Q: What surface of the target does this minibinder cover? The target is a DUF4296 domain-containing protein from Hymenobacter.

Target sequence: MLTQLVLSAGLLLAAASCARPEQVLPPPNLLSKEEITALLIEFHLLESRIESSRLSPDSARALFQIMHRDVLWQHKLKESDSTFEHSYRYYAMNGKDLDGIYATVIDSLAAREKKMGTKPLPPHH

Starting binder: MPESEPLRRLVERLREFMEYYREAREKLEAKAPEHGGEELAEELADIREEFPFGGYAAAKERLDRLERAVE

Backbone model:
Amino acid sequence: MLTQLVLSAGLLLAAASCARPEQVLPPPNLLSKEEITALLIEFHLLESRIESSRLSPDSARALFQIMHRDVLWQHKLKESDSTFEHSYRYYAMNGKDLDGIYATVIDSLAAREKKMGTKPLPPHH
Amino acid sequence: MPESEPLRRLVERLREFMEYYREAREKLEAKAPEHGGEELAEELADIREEFPFGGYAAAKERLDRLERAVE
Repeated sequence: MLTQLVLSAGLLLAAASCARPEQVLPPPNLLSKEEITALLIEFHLLESRIESSRLSPDSARALFQIMHRDVLWQHKLKESDSTFEHSYRYYAMNGKDLDGIYATVIDSLAAREKKMGTKPLPPHH
Repeated sequence: MPESEPLRRLVERLREFMEYYREAREKLEAKAPEHGGEELAEELADIREEFPFGGYAAAKERLDRLERAVE
């Protein structure tokens, strides 16, 4: 009996959650989707460059941390206030937002890879 | 071109991971109503720490574990 009532109440709440607004409040300094996208592109390009550098894993991690902080600083962000982390988490928790952001990130990285790998000869195949 | 090959591999990993992540998220959201939402958000945020710095295999493993724990 009690289990049936709990399941029924859970079902009603699930239906309400389909119509309810976002459960997670945005951080006070939420980065726009465009700003998050730009940062993610830069971080993944950095990741790619470090992978090609053949550094040890410890050296690669240390270099990434330094350069990650430098990228944030150039975007007027402090590592210590966690604005990037809180903004990323907000979009990750609103799943469809993260899907759209990463679709753009991937498209941008793929376009850059094509330019780097494309020679004049491939167009005439 | 050596520089284009690491980036090409990264793009392939990102596509694969994001599809896997989306599928896992959709399954978790379907099985975790009001209370699973907070637990889902916390675990997905924790996985984020690994994602931008090449932790894709570990992140996939964590997603798979989370999926099994809900079901």

A: A largely helical surface. The binder's first helix lies along target His44, Ser48 and the stretch from Gly95 to Met116. Its second helix reaches target Tyr88, Arg89 and Met93, and the following loop meets target Phe64. All structures and outcomes here come from computation, not experiment.

Q: Each trial alters the working design, initially the starting binder. Do Ser4 to Ala, Arg15 to Tyr and Glu34 to Asp help or harm binding?

A: Neither, really, by prediction. In the first helix, Ala4 still rests on target Met116 and Tyr15 on target Ile106, while position 34 has no lasting contact either way. The working design stays.

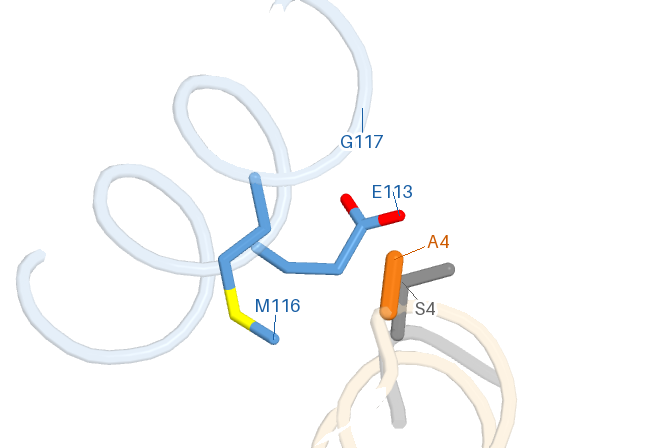
Ser4 to Ala near target Glu113, Met116 and Gly117, with the old side chain gray, the new one orange and target residues blue. Here and below, any dashes link polar atoms that lie close in one sampled model; the description keeps to bonds found in a majority of the models.

Q: What do Arg8 to Asn, Phe51 to Met and Tyr56 to Asn do to affinity?

A: They lower predicted affinity. Asn8 still meets target Glu113, but position 51, in the second helix, leaves target Tyr102 for His44. Position 56, in the third, loses its faint touch on target His44 and Glu47. Uncovering the Tyr102 ring may contribute, though no substitution is isolated.

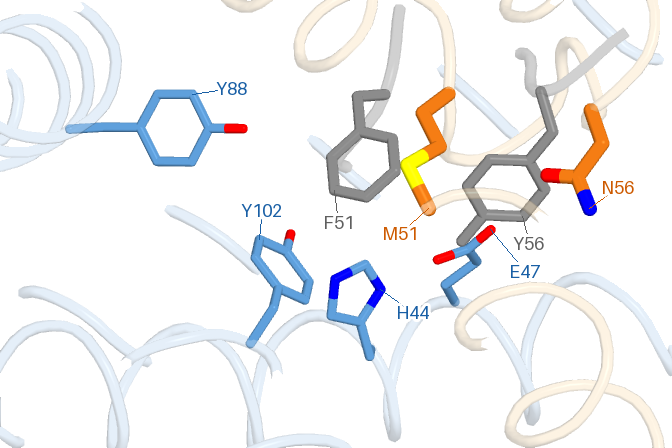
Phe51 to Met and Tyr56 to Asn, with target His44, Glu47, Tyr88 and Tyr102.

Q: Does the variant with Arg15 to Trp, Arg48 to Tyr and Gly54 to His gain or lose affinity?

A: It is predicted to lose affinity. Trp15 only grazes target Ile106, and loop position 54 stops brushing target Glu47. In the second helix, Tyr48 keeps the packing against target Tyr88, adds a backbone hydrogen bond to it, and reaches target Ala92 and Leu98. Those extra contacts do not translate into a better design.

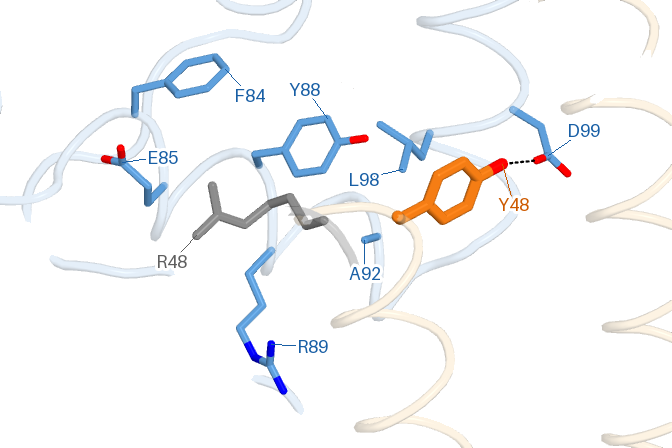
Arg48 to Tyr, with target Tyr88, Ala92 and Leu98.

Q: Tell me plainly whether Ser4 to Asn, Pro6 to Ala and Tyr56 to Ala help or harm.

A: Neither, in the model. Asn4 stays on target Met116, and Ala6 adds target Ser48 to the Ser52 contact proline had. Binder Leu7 loses its backbone hydrogen bond to that Ser48, and Ala56 makes no lasting contact. The small gains and losses may cancel.

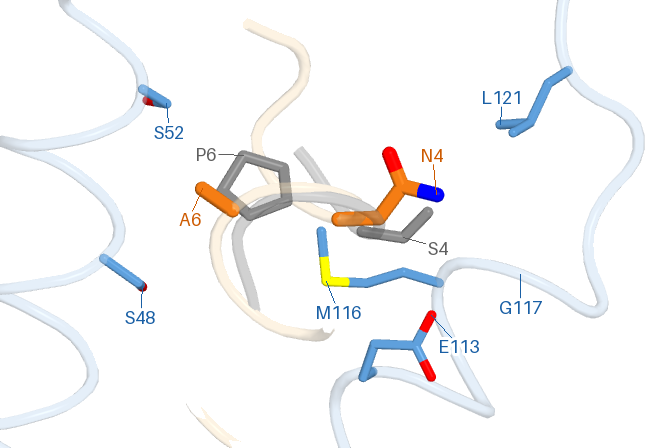
Pro6 to Ala and Ser4 to Asn, with target Ser48, Ser52 and Met116.

Q: What happens to affinity with Leu10 to Ser, Leu14 to Arg and Glu42 to Asp?

A: Predicted affinity falls sharply, and no reliable bound arrangement emerges. Both first-helix leucines lay against target His44, Leu14 also against target Ile106, and Glu42 formed a salt bridge with target Arg89. Making neighboring nonpolar positions polar together could be too much, but the blame cannot be divided.

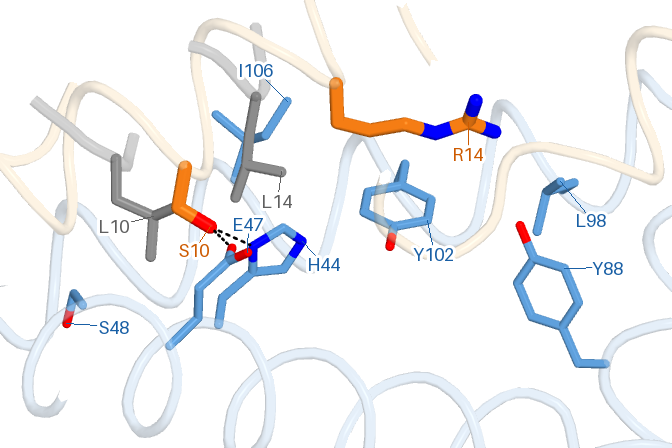
Leu14 to Arg and Leu10 to Ser, with target His44, Tyr102 and Ile106.

Q: Is affinity gained or lost with Pro6 to Ala, Ala41 to Ser and Tyr56 to Trp?

A: Neither; computed affinity is about the same. Ala6 again touches target Ser48 and Ser52 while binder Leu7 loses its hydrogen bond. Ser41, in the second helix, loosens from target Met93, and Trp56 finds no stable partner despite its size. Binder Met1 picks up a backbone hydrogen bond with target Ser52, perhaps compensating.

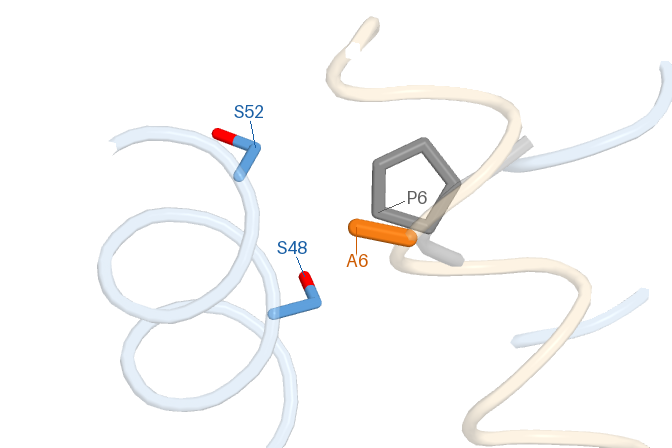
Pro6 to Ala, with target Ser48 and Ser52.

Q: Do Leu7 to Gly, Arg48 to Trp and Tyr56 to Leu help or harm?

A: They harm predicted binding. Leu7 sat among target Leu45, Leu109, Arg112 and Glu113, whereas glycine only skims Glu113. Trp48 spreads over target Tyr88, Leu98 and Tyr102, and Leu56 holds no contact. Emptying the leucine's niche is a plausible cause, and glycine also tends to weaken helices.

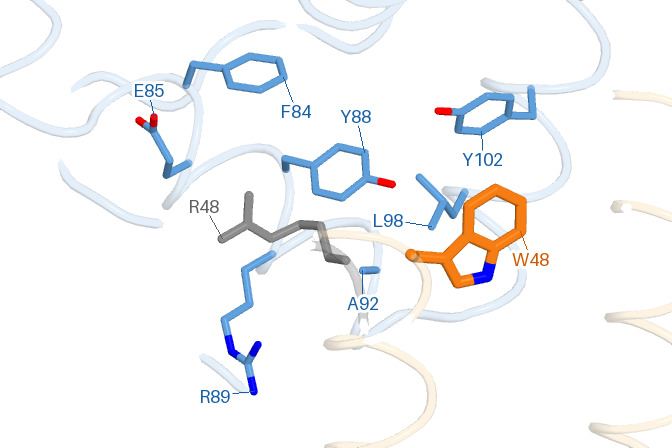
Arg48 to Trp, with target Tyr88, Leu98 and Tyr102.

Q: How does affinity respond to Leu7 to Phe, Leu14 to Val and Phe53 to Tyr?

A: It is predicted to drop steeply, with no dependable placement of the binder. A rigid ring may crowd Leu7's niche, valine has less reach toward target His44 and Ile106, and tyrosine adds a hydroxyl where loop residue Phe53 met target Ala60, Arg61 and Phe64. Any could contribute.

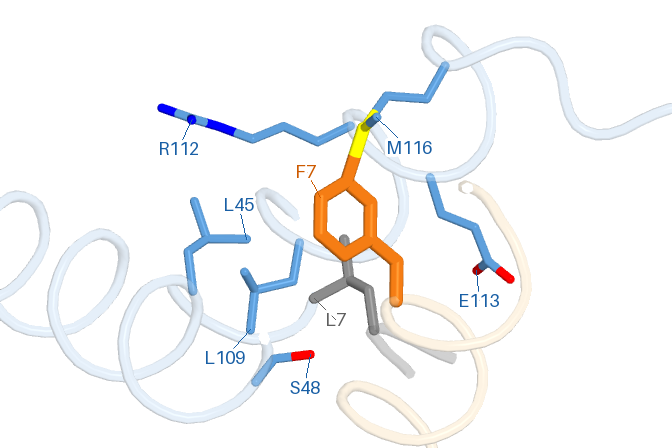
Leu7 to Phe, with target Leu45, Leu109, Arg112 and Glu113.

Q: Does the variant with Glu3 to Asp, Ser4 to Thr and Arg22 to Pro gain or lose affinity?

A: It loses affinity in the prediction. The shorter Asp3 slips almost off target Met116, while Thr4 stays on it. Position 22 only brushes target Asp99 before and after. Contacts explain little here, but proline within the first helix could disturb its backbone hydrogen bonding.

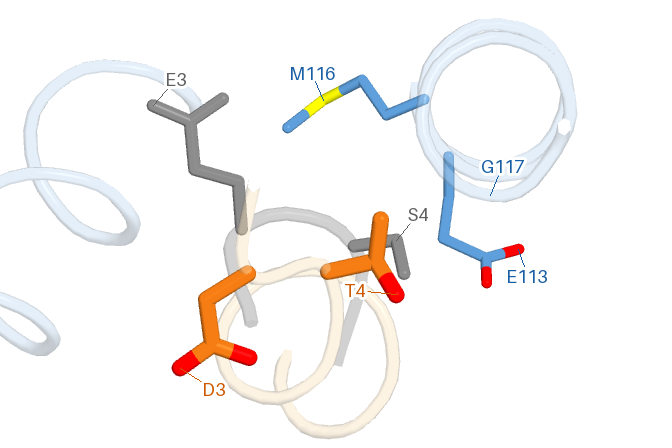
Ser4 to Thr and Glu3 to Asp, with target Glu113, Met116 and Gly117.

Q: Do Leu7 to Phe, Leu14 to Ile and Arg22 to Leu help or harm?

A: They harm predicted binding greatly, leaving no trustworthy complex to inspect. Arg22 had scarcely met target Asp99, whereas both leucines were well packed. Both trials carrying Phe7 end this way, which casts suspicion on the ring, although both also change Leu14.

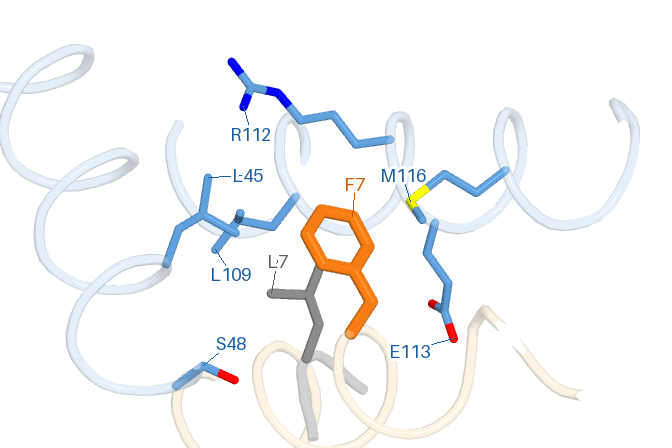
Leu7 to Phe, with target Leu45, Ser48, Leu109 and Arg112.

Q: What do Ser4 to Pro, Glu12 to Arg and Ala41 to Leu do to affinity?

A: They raise predicted affinity, and this becomes the working design. Pro4 keeps target Met116, position 12 still has no steady partner, and Leu41 touches target Met93 only lightly. The binder shifts, so its Arg8 and Arg13 form salt bridges with target Glu113 and Glu47, respectively. Its Phe51 moves from target Tyr102 to His44, Glu47 and Phe64, and its Phe53 leaves Phe64. The benefit may be indirect: proline suits the start of a helix, and Arg12 makes that helix more positive near target acids.

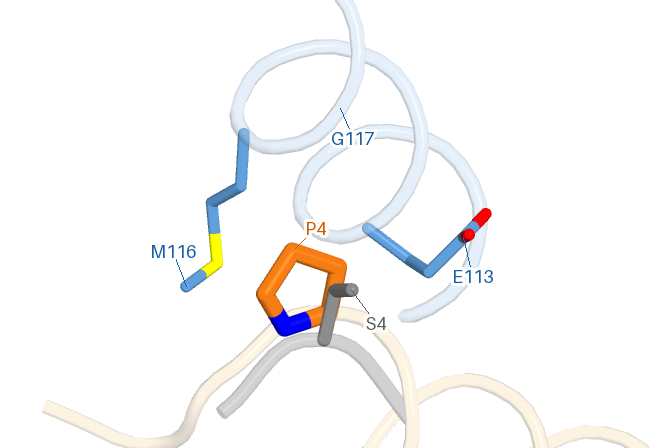
Ser4 to Pro, with target Glu113, Met116 and Gly117.

Q: Is affinity gained or lost with Leu14 to Arg, Glu42 to Leu and Arg48 to Lys?

A: Neither; modelled affinity holds steady. Arg14 keeps target His44 and Ile106 and adds Tyr102, probably using its long nonpolar stem. Leu42 adds target Val24 to Met93, and Lys48 stays on target Tyr88 while pairing with Glu85. Binder Leu7 loses target Leu109. Arginine at 14 is therefore tolerable in this setting, and the working design stays.

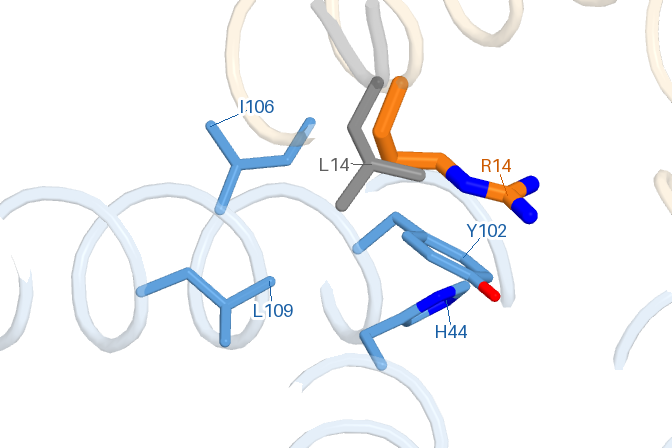
Leu14 to Arg, with target His44, Tyr102 and Ile106.

Q: Tell me whether Glu3 to Lys, Arg25 to Gln and Pro52 to Lys help or harm.

A: They do considerable harm to predicted binding. Lys3 loses a faint touch on target Met116, and Gln25 only grazes target Gly95, where arginine packed, and Asp99. In the loop, Lys52 leaves target Ala60 for Tyr88 and a backbone hydrogen bond to His44. The binder moves, separating its Arg13 from target Glu47 and its Tyr21 from target Leu98. Losing the loop's rigid proline might encourage that movement.

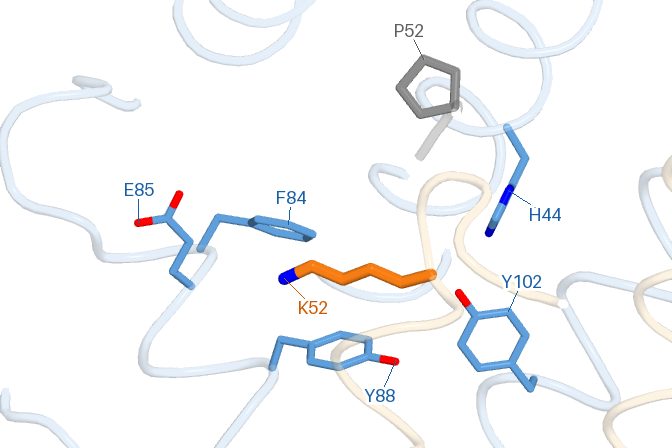
Pro52 to Lys, with the old binder laid onto the new pose, near target His44 and Tyr88.

Q: What happens to affinity with Leu14 to Phe, Leu41 to Arg and Phe53 to Val?

A: The prediction lowers it severely and gives no credible docking position. Leu14 lay on target His44 and Ile106, Leu41 skimmed target Met93, and Phe53 rested on target Arg61. A broad ring might fit poorly at 14, but the other substitutions remain possible causes.

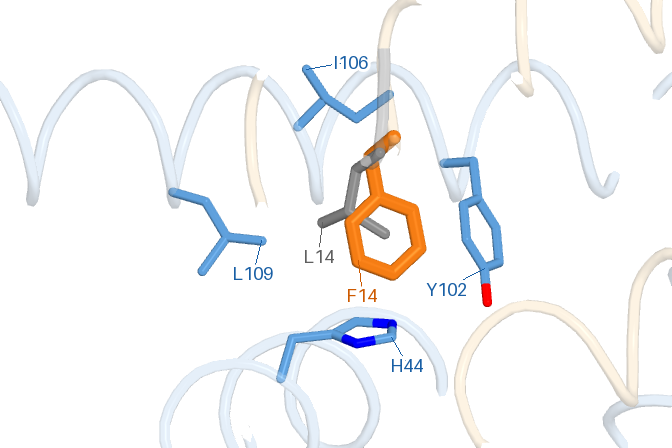
Leu14 to Phe, with target His44, Tyr102, Ile106 and Leu109.

Q: Does the variant with Leu14 to Gln, Tyr21 to Phe and Phe53 to Leu gain or lose affinity?

A: It is expected to lose affinity. Gln14 retains target His44 and Ile106, Phe21 retains target Leu98, and Leu53 lets go of target Arg61. The contacts hardly explain the decline, though a polar amide may sit less comfortably against isoleucine.

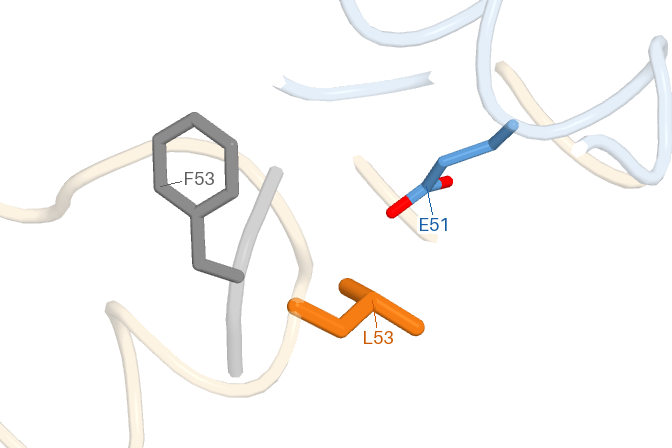
Phe53 to Leu, with the old binder laid onto the new pose, near target Glu51.

Q: Do Arg48 to Ala, Phe51 to Leu and Phe53 to Asn help or harm?

A: They help predicted binding greatly, giving a new working design. Ala48 trades packing on target Tyr88 for a backbone hydrogen bond to it. Leu51 leaves target His44, Glu47 and Phe64 for Tyr102, and Asn53 moves from target Arg61 to Phe64. As the binder resettles, its Arg9 pairs with target Glu51, its Leu14 reaches target Tyr102, and its Glu49 escapes the like charge of target Glu47. Smaller side chains may allow a better fit, but the credit belongs to the set.

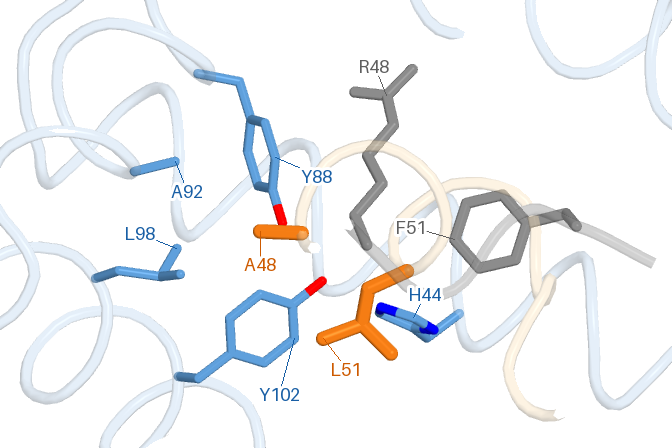
Phe51 to Leu and Arg48 to Ala, with the old binder laid onto the new pose, near target His44, Tyr88 and Tyr102.

Q: What do Leu14 to Met, Tyr21 to Arg and Arg25 to Leu do to affinity?

A: They lower computed affinity. Met14 keeps leucine's partners and adds target Leu109. Arg21 abandons target Leu98 for a salt bridge with Asp99. Leu25 loses arginine's bridge to that aspartate, along with its packing and hydrogen bond at target Gly95. Relocating the charge apparently does not replace what Tyr21 and Arg25 provided.

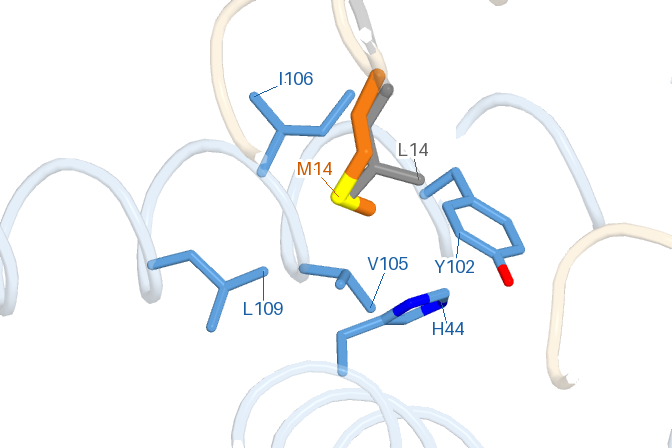
Leu14 to Met, with target His44, Tyr102, Ile106 and Leu109.

Q: Is affinity gained or lost with Pro2 to Ser, Leu14 to Ile and Glu49 to Met?

A: Neither; predicted affinity barely changes. Ser2 loses a marginal touch on target Met116, and Ile14 keeps target His44, Tyr102 and Ile106. Met49 gives up the salt bridge to target Arg89 but still lies against it and Tyr88, adding Glu85. Packing may offset the lost charge pair.

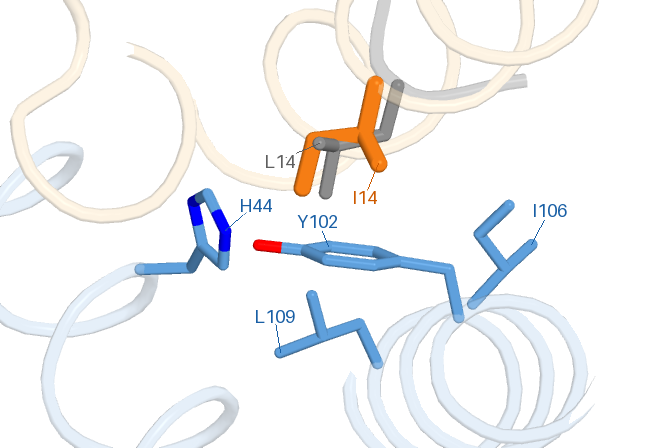
Leu14 to Ile, with target His44, Tyr102, Ile106 and Leu109.

Q: Which design is best overall?

A: The one carrying Ser4 to Pro, Glu12 to Arg, Ala41 to Leu, Arg48 to Ala, Phe51 to Leu and Phe53 to Asn. Its interface is confidently modelled, and it is predicted to bind far better than the start.

Final binder: MPEPEPLRRLVRRLREFMEYYREAREKLEAKAPEHGGEELLEELADIAEELPNGGYAAAKERLDRLERAVE

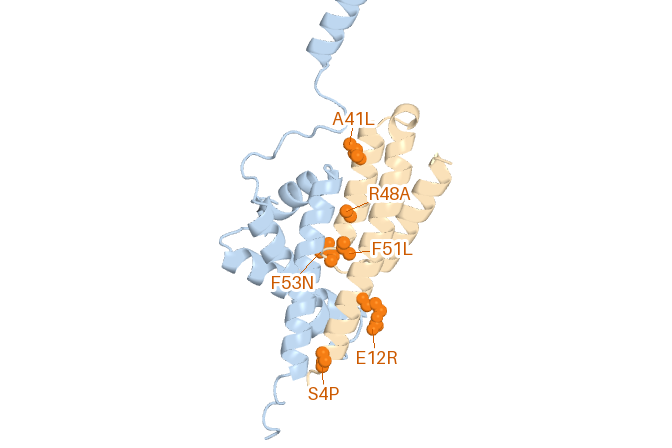
The whole final complex, with the target pale blue, the binder pale orange and side chains differing from the start as orange spheres.

Q: What does this target want from a binder?

A: The predictions favor a nonpolar stripe along the first helix: binder Leu7 and Val11 against target Leu109, Leu10 against His44, Leu14 and Met18 against Tyr102 and Ile106, and Tyr21 against Leu98. Position 14 also accepts isoleucine or arginine in some settings. Around that stripe, they favor binder arginines at 8, 9, 13 and 25, facing target Glu113, Glu51, Glu47 and Asp99.

Along the second helix and loop, the favored design has acids at binder 46 and 49 facing target Arg89, though methionine can serve at 49. It combines compact Ala48, Leu51 and Asn53 with Pro52, which nestles against target Leu40, Phe84 and Tyr88. Binder position 4 is permissive.

The predictions argue against glycine or phenylalanine at binder 7, large rings at 14 or 48, proline in mid-helix, and replacing Arg25 or Pro52. Each warning comes from combined substitutions, so none is established alone.